# Refining a nanobody against a bacterial endonuclease

The target is a bacterial endonuclease, or possibly one domain of it: MWWVYIIEAADGSLYTGITNHLLRRWLAHCQGKGAKYLRSRPPKCLVYVELQPDRSMASKREAAIKRLTRQQKLALIQSDLTR

The starting binder is a nanobody, numbered sequentially along its chain: QVQLVESGGGLVQAGGSLRLSCAASGRIFSIRITGWYRQAPGKQRELVAAISDSGSTEYGDFVKGRFTISRGNAKNTVYLQMNSLSVEDTAVYYCAAIARELDPVTNLPLPFKAYWGQGTQVTVSS

Structure prediction before any mutation:
């Protein structure tokens, strides 16, 4: 199973990524073994998760989310609160 | 606050079976994924199995069809059925989840967090 996720870093910035191992990927980010971006900006919380059928669909969704403005990302995160 | 409690660990002979349980309690809004990790002495914590809220599952490569993760009828309970156990399966098994809790003041969902249980020992003897 493939996940699309958004992490809020300690500086308040939003990081978008994909993985097929959400818990393992989250642990790697927290240990400083994940994305380079988060090594200098420790992850604070996981603010959005979304399941996708495969890597190709997850990658397309990741790209779409990365093109959003910050306010659009915050709206996306807010809409997920019902889940 | 949200707590994960493992049970079902213990001593078992090689070739035997155990069933681990993980019960999540507290002010839970939603649980997106629950999984089992294990850690043997001197080794890093590794994925055993995980199950999403949609029922999708994943397993560590070493499982090789011997283990099955499932949701129970009880709310927020996940099981790990472990069959054909060997000495190499000896470890502390941890339940972990990605979930939203409810804010006790506002009663609104909080951001997702990772929660970890205290672990349950599984010991496989020859």
């Amino acid at each position: 199973m493939w996940w699309v996720y958004i992490i809020e870093a300690a500086d308040g910035s939003l990081y978008t990524g994909i993985t097929n191992h959400l818990l393992r990927r989250w642990l790697a980010h927290c240990q400083g073994k994940g994305a380079k971006y988060l090594r200098s900006r420790p992850p604070k919380c996981l603010v959005y998760v979304e399941l996708q059928p495969d890597r190709s669909m997850a990658s397309k969704r990741e790209a779409a989310i990365k093109r959003l403005t910050r306010q659009q990302k915050l709206a996306l995160i807010q809409s997920d609160l019902t889940r | 606050q949200v707590q994960l409690v493992e049970s079902g660990g213990g001593l078992v002979q090689a070739g035997g079976s155990l069933r681990l349980s993980c019960a999540a309690s507290g002010r839970i809004f939603s649980i997106r994924i629950t999984g089992w990790y294990r850690q043997a002495p001197g080794k890093q914590r590794e994925l055993v199995a995980a199950i999403s809220d949609s029922g999708s599952t994943e397993y560590g490569d070493f499982v090789k069809g011997r283990f099955t993760i499932s949701r129970g009828n009880a709310k927020n309970t996940v099981y790990l059925q472990m069959n054909s156990l060997s000495v190499e399966d000896t470890a502390v098994y941890y339940c972990a989840a990605i979930a939203r809790e409810l804010d006790p003041v506002t009663n609104l969902p909080l951001p997702f967090k990772a929660y970890w249980g205290q672990g349950t020992q599984v010991t496989v003897s020859s």

All structures, and all judgements of whether a change strengthens, weakens or preserves binding, are computed rather than measured.

## 1. E58H and I98F

The first step makes two substitutions in the binder, E58H in CDR2 and I98F in CDR3. E58 rests against the target's M1 and hydrogen-bonds to its H21, while I98 contacts target L23 and L46. Due to this pair, the predicted interaction is undermined. No reliable bound structure emerges, so the cause is unclear, and the starting design stays.

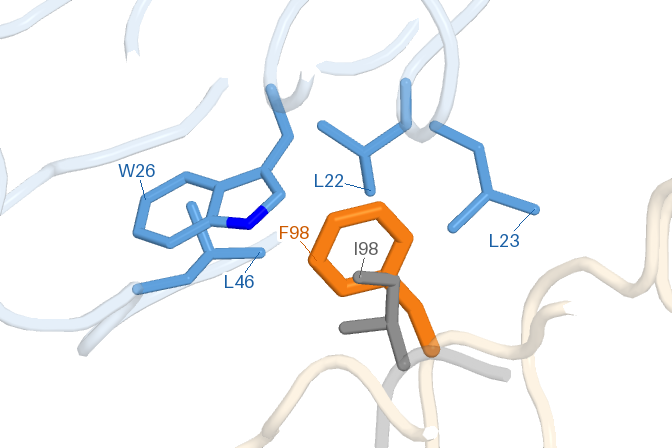
I98F beside target L22, L23, W26 and L46, with the old side chain gray, the new one orange and target residues blue. In every panel, a dashed line is a polar contact in that particular model; the text counts only contacts that most of the models share.

## 2. T34I

T34I alters a CDR1 residue that only grazes target L23. The prediction flags it as probably making little difference to affinity. The isoleucine finds no steady contact, so its added hydrophobic surface apparently goes unused, and binder E58 loses its hydrogen bond to target H21. The substitution is not kept.

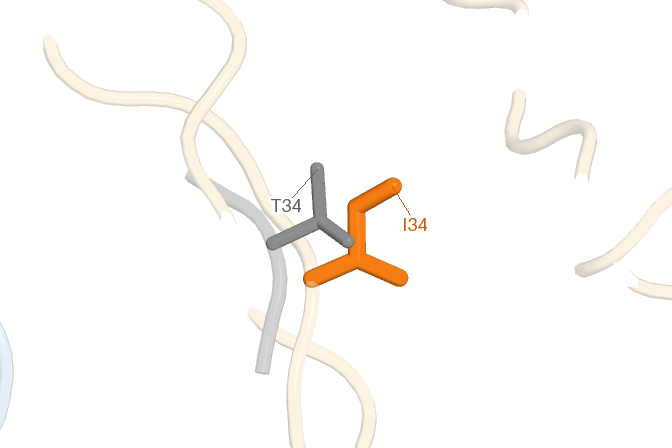
T34I, with no target residue close enough to be drawn.

## 3. A96H and R100W

A96H and R100W both fall in CDR3. A96 brushes target L23, whereas R100 forms a salt bridge with target D80 and lies against L81. According to the prediction, the pair makes the binder worse at holding the target, and it is discarded. The new contacts cannot be placed with confidence. Tryptophan cannot form the salt bridge, but the bulk of histidine may also matter.

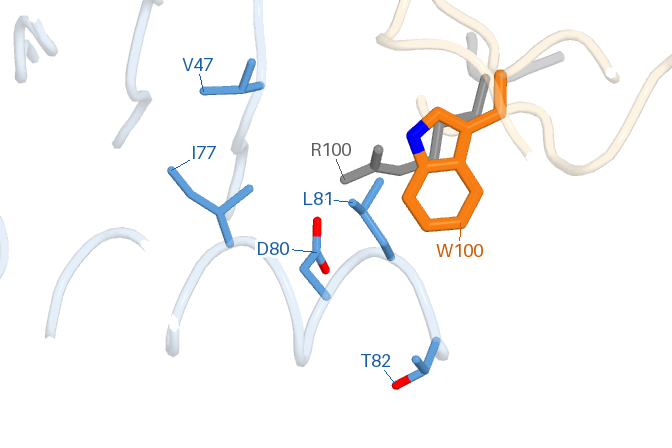
R100W near target V47, I77, D80, L81 and T82.

## 4. S52L and P111F

S52L changes a CDR2 serine touching target M1 and W3, and P111F a CDR3 proline touching target C45. Together they leave the nanobody a roughly equally good predicted binder. The leucine additionally reaches target L51, and the phenylalanine target V47, I77 and L81. Binder F29, I33 and S56 give up some packing, which may offset these gains. The starting design is retained.

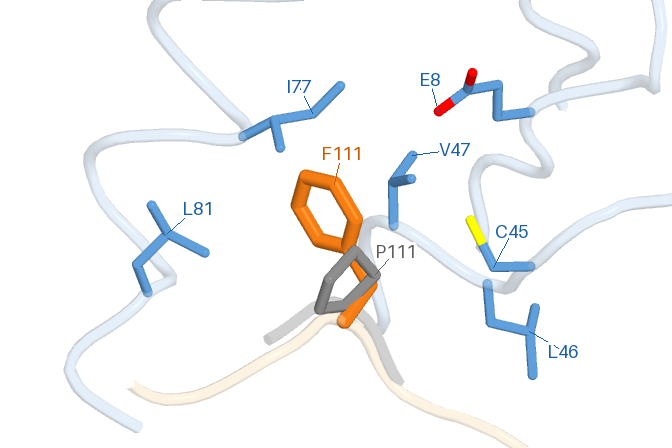
P111F among target E8, C45, L46, V47, I77 and L81.

## 5. S52A and F112I

S52A removes the hydroxyl beside target M1 and W3. F112I replaces a CDR3 residue that contacts L46 and V49 on a target strand and shares a backbone hydrogen bond with L46. When binding is evaluated computationally, the pair helps, giving a new best design so far.

Binder A52 keeps the serine's partners. I112 loses the backbone bond but spreads along target L46, V47, Y48 and V49, while binder R100 gains hydrogen bonds to the target backbone at D80 and R83. A branched aliphatic side chain may fit this strand better than a ring, although neither substitution is isolated.

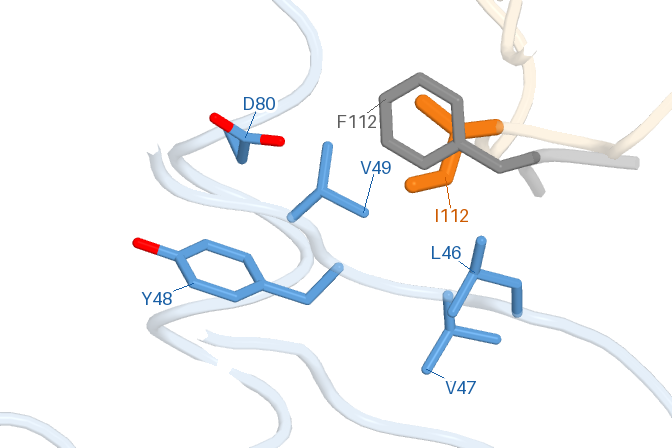
F112I alongside target L46, V47, Y48, V49 and D80.

## 6. R32K and I112L

This step combines R32K with I112L. In CDR1, R32 touches target V49 and forms a salt bridge with D80, but sits near the target's likewise positive R83. I112 covers the target strand from L46 to V49. Per the model, the pair probably enhances recognition of the target, and both substitutions are carried forward.

K32 preserves the salt bridge without the close approach to R83, plausibly easing repulsion. L112 restores the backbone bond to target L46, and binder R100 now bonds to the backbone of target V47. Either substitution could supply the gain.

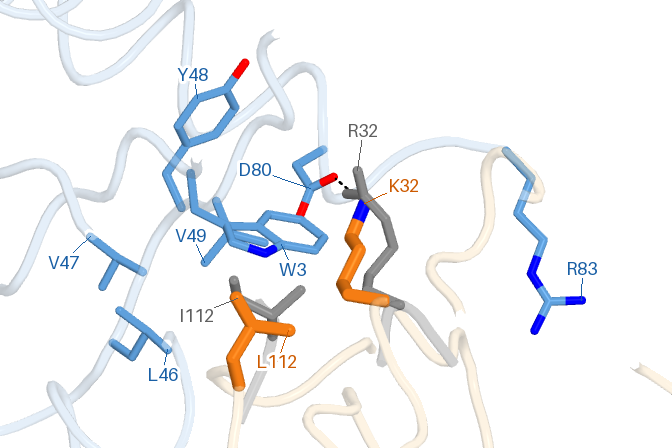
I112L and R32K with target W3, L46, V47, Y48, V49, D80 and R83.

## 7. F29Y and L112F

F29Y adds a hydroxyl to a CDR1 ring resting on target L81 and R83. L112F returns phenylalanine to the position contacting target L46, Y48 and V49. Due to these substitutions, the modelled interaction is severely undermined, and neither is kept.

Y29 only skims its partners, F112 loses target Y48, and binder K32 loses its salt bridge to target D80. The large drop may reflect several parts of the interface loosening together.

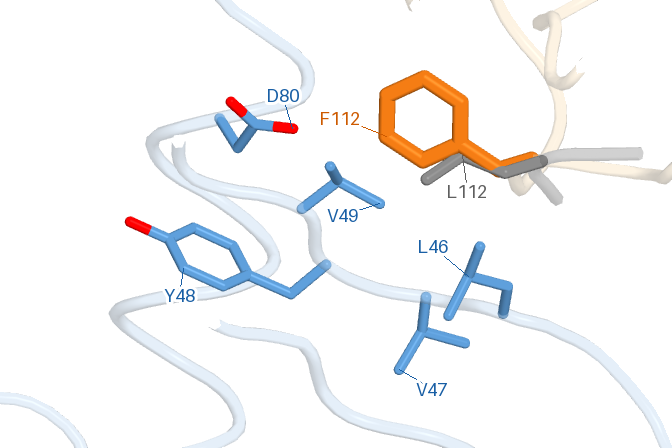
L112F beside target L46, V47, Y48, V49 and D80.

## 8. A96D and P109S

A96D and P109S replace CDR3 residues that now lie against target L23 and L81, respectively. The prediction flags a loss of affinity, and the pair is dropped. D96 still meets L23, placing a charge against a hydrophobic side chain, which is probably costly. S109 trades packing for a hydrogen bond to the backbone of L81, and losing proline may also slacken the loop.

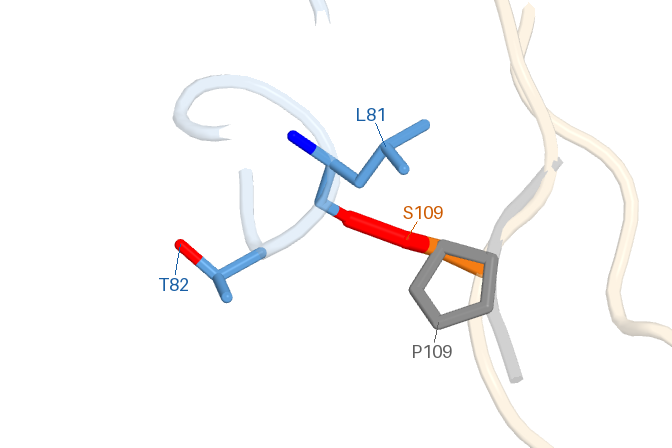
P109S near target L81 and T82, with the old binder laid onto the new pose.

## 9. E58W and A97M

E58W and A97M enlarge two marginal residues: E58 now only skirts target M1, N20 and H21, and A97 hardly reaches target L23. According to the prediction, the binder becomes worse at holding the target, so neither is adopted. The tryptophan settles against M1, the methionine stays peripheral, and binder A96 loses target L23. These small shifts do not clearly explain the result.

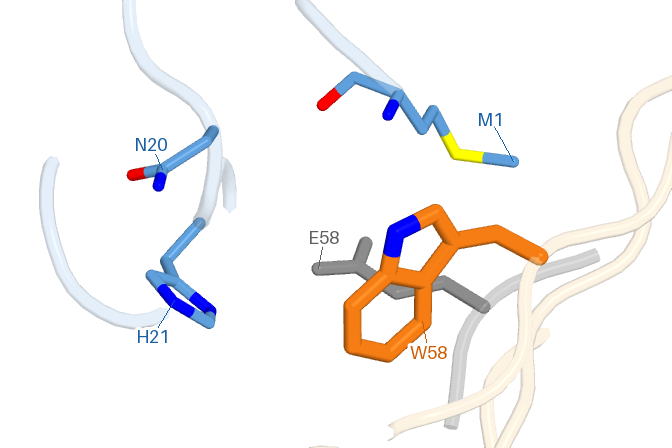
E58W with target M1, N20 and H21.

## 10. F29L and I33N

F29L and I33N both lie in CDR1, where F29 contacts target L81 and R83 and I33 contacts target W3. They leave the nanobody a weaker predicted binder, and the best design so far stands. N33 still packs against W3, but L29 retains only a glancing contact with L81. The missing ring is a plausible cause, though the asparagine may contribute.

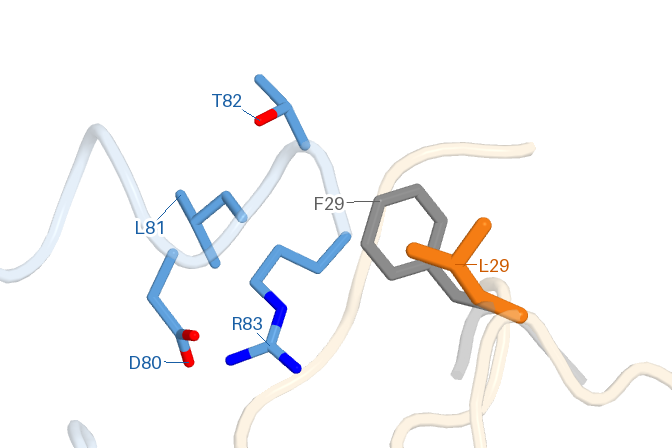
F29L near target D80, L81, T82 and R83.

## 11. R100K and L112F

R100K accompanies L112F here. R100 bonds to the backbone of target V47, pairs with D80 and touches L81, while L112 lies along the target strand. Evaluated computationally, the pair hurts binding and is set aside.

K100 keeps the salt bridge, but its hydrogen bonds move to the target backbone at D80, L81 and R83. As in step 7, F112 lacks the contact with target Y48 and binder K32 loses its salt bridge, which casts suspicion on the shared phenylalanine.

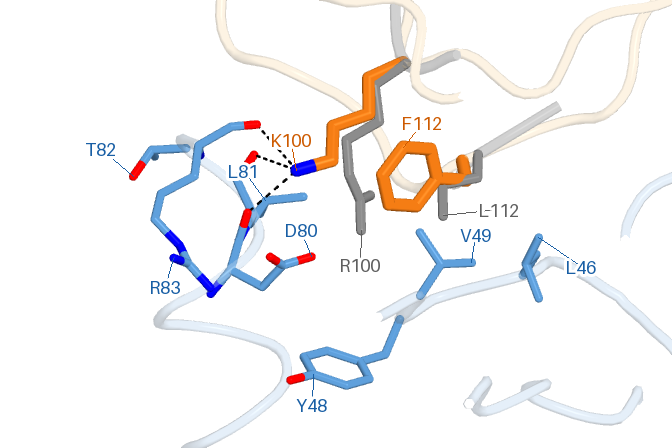
L112F and R100K among target L46, Y48, V49, D80, L81, T82 and R83.

## 12. I98T and L112Q

I98T and L112Q introduce polar side chains where I98 meets target L22, L23 and L46, and L112 meets target L46, Y48 and V49. Per the model, they probably impair recognition of the target greatly, and both are rejected. No dependable arrangement of the complex is obtained. A reasonable inference is that this largely hydrophobic surface needs nonpolar partners at one or both positions.

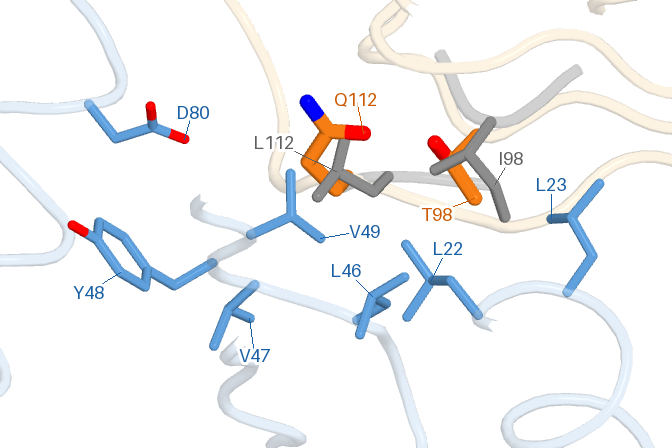
L112Q and I98T with target L22, L23, L46, V47, Y48, V49 and D80.

## 13. E58R and I98L

E58R reverses the charge at the fringe of target M1, N20 and H21, and I98L moves a branch in the side chain touching target L22, L23 and L46. Due to the pair, the computed interaction is sharply weakened, and neither is retained.

R58 packs against all three neighbours and hydrogen-bonds to H21. L98 shifts from target L23 toward V49, and binder A96 also loses L23. Uncovering that leucine may outweigh the new contacts, or the positive charge may itself be unfavorable.

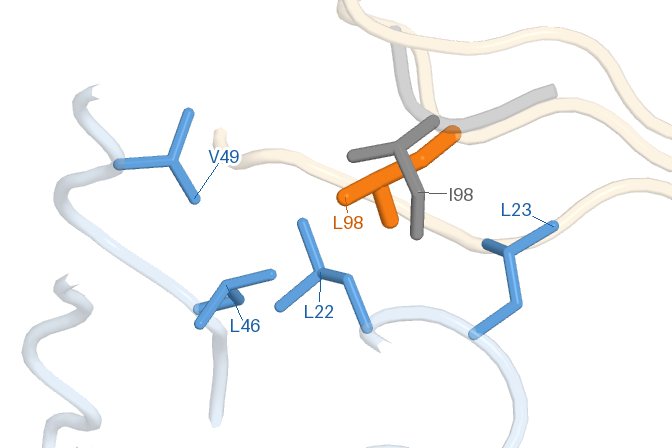
I98L beside target L22, L23, L46 and V49.

## 14. S54A and L112F

S54A changes a CDR2 serine scarcely in contact with target L51, while L112F again replaces the leucine on target L46, Y48 and V49. The prediction flags reduced affinity, leaving the best design so far unchanged.

A54 remains marginal. F112 covers the strand this time, but binder I98 loses target L46. Every pair containing L112F has fared worse, which suggests that the ring disturbs neighbouring contacts, although it is not tested alone.

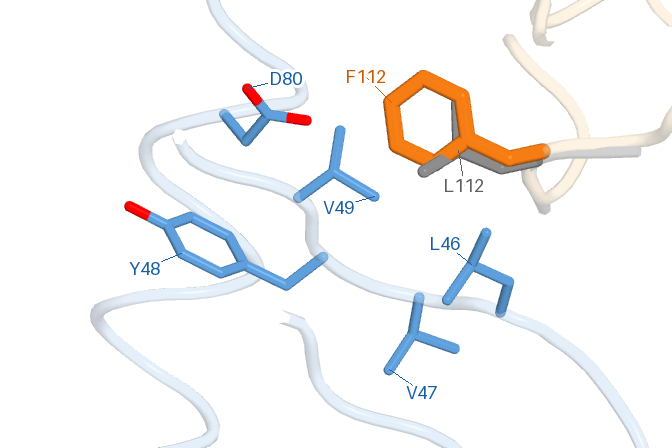
L112F next to target L46, V47, Y48, V49 and D80.

## 15. I98F

I98F, now made alone, places a ring where isoleucine contacts target L22, L23 and L46. According to the prediction, it makes the binder worse at holding the target, so isoleucine stays. F98 keeps those partners and adds target W26, but binder A96 loses target L23 and binder L112 loses target Y48. The larger side chain seems to gain contact at its neighbours' expense, which would also fit step 1.

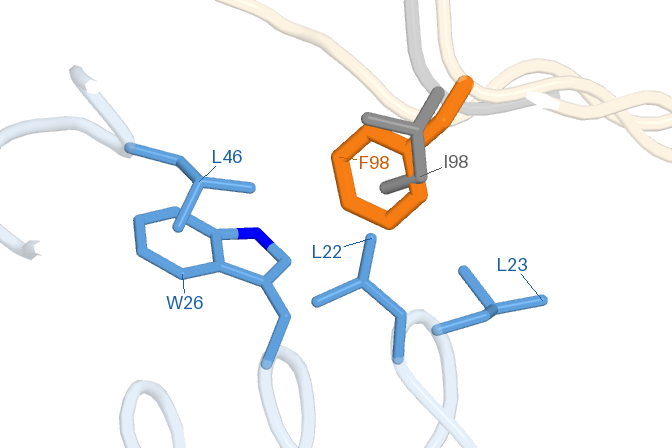
I98F among target L22, L23, W26 and L46.

## 16. I33E

I33E puts a carboxylate on the CDR1 position that rests against target W3. It leaves the nanobody a far stronger predicted binder and is kept.

E33 maintains the packing and adds a hydrogen bond to W3, presumably through the indole NH. Binder A52, E58 and W116 also gain packing against target L51, H21 and L23, respectively, although A96 loses L23. Asparagine made no such bond in step 10, so glutamate's reach or charge probably matters more than polarity alone.

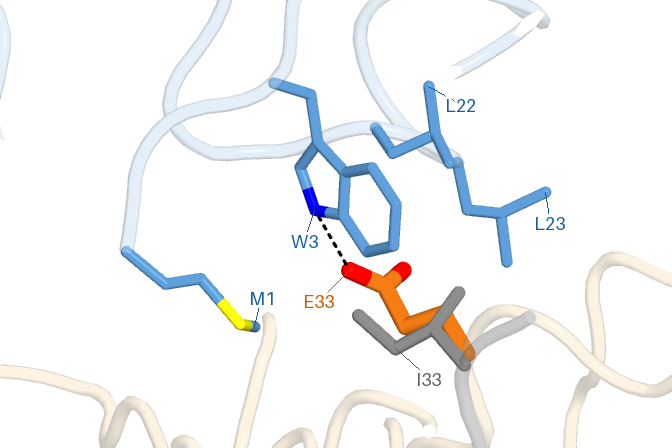
I33E with target M1, W3, L22 and L23.

## The resulting design

The best design overall carries R32K, I33E, S52A and F112L. It is predicted to bind far better than the starting nanobody, and its interface is modelled with confidence.

Its sequence is: QVQLVESGGGLVQAGGSLRLSCAASGRIFSIKETGWYRQAPGKQRELVAAIADSGSTEYGDFVKGRFTISRGNAKNTVYLQMNSLSVEDTAVYYCAAIARELDPVTNLPLPLKAYWGQGTQVTVSS

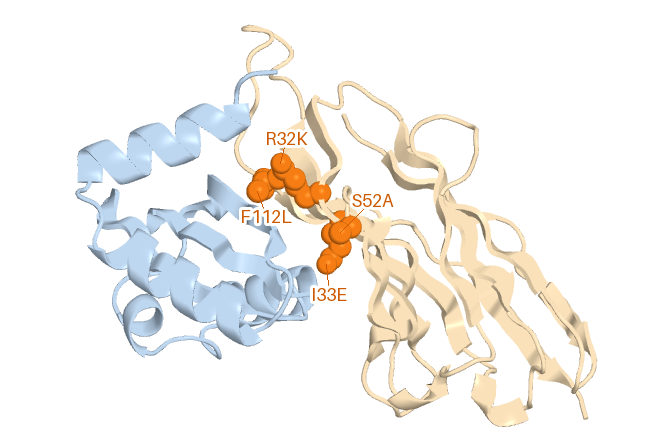
The whole final complex, with the target pale blue, the binder pale orange and side chains that differ from the start as orange spheres.

The predictions favor medium-sized aliphatic side chains against the target's hydrophobic surface: binder I98 on the helical L22 and L23, and binder L112 along the strand at L46, Y48 and V49, with a backbone bond to L46. They also favor binder K32 and R100 paired with target D80, and phenylalanine at binder position 29 against target L81 and R83. Alanine suffices at position 52. The clearest single gain comes from glutamate at position 33, which both packs against and hydrogen-bonds to target W3.

The predictions disfavor phenylalanine at binder position 98. Less certainly, because the evidence comes from paired substitutions, they also disfavor phenylalanine at 112, polar or charged residues at 96, 98 and 112, and replacement of F29, E58 or R100. Extra bulk appears to offer little when it displaces contacts that neighbouring residues already make.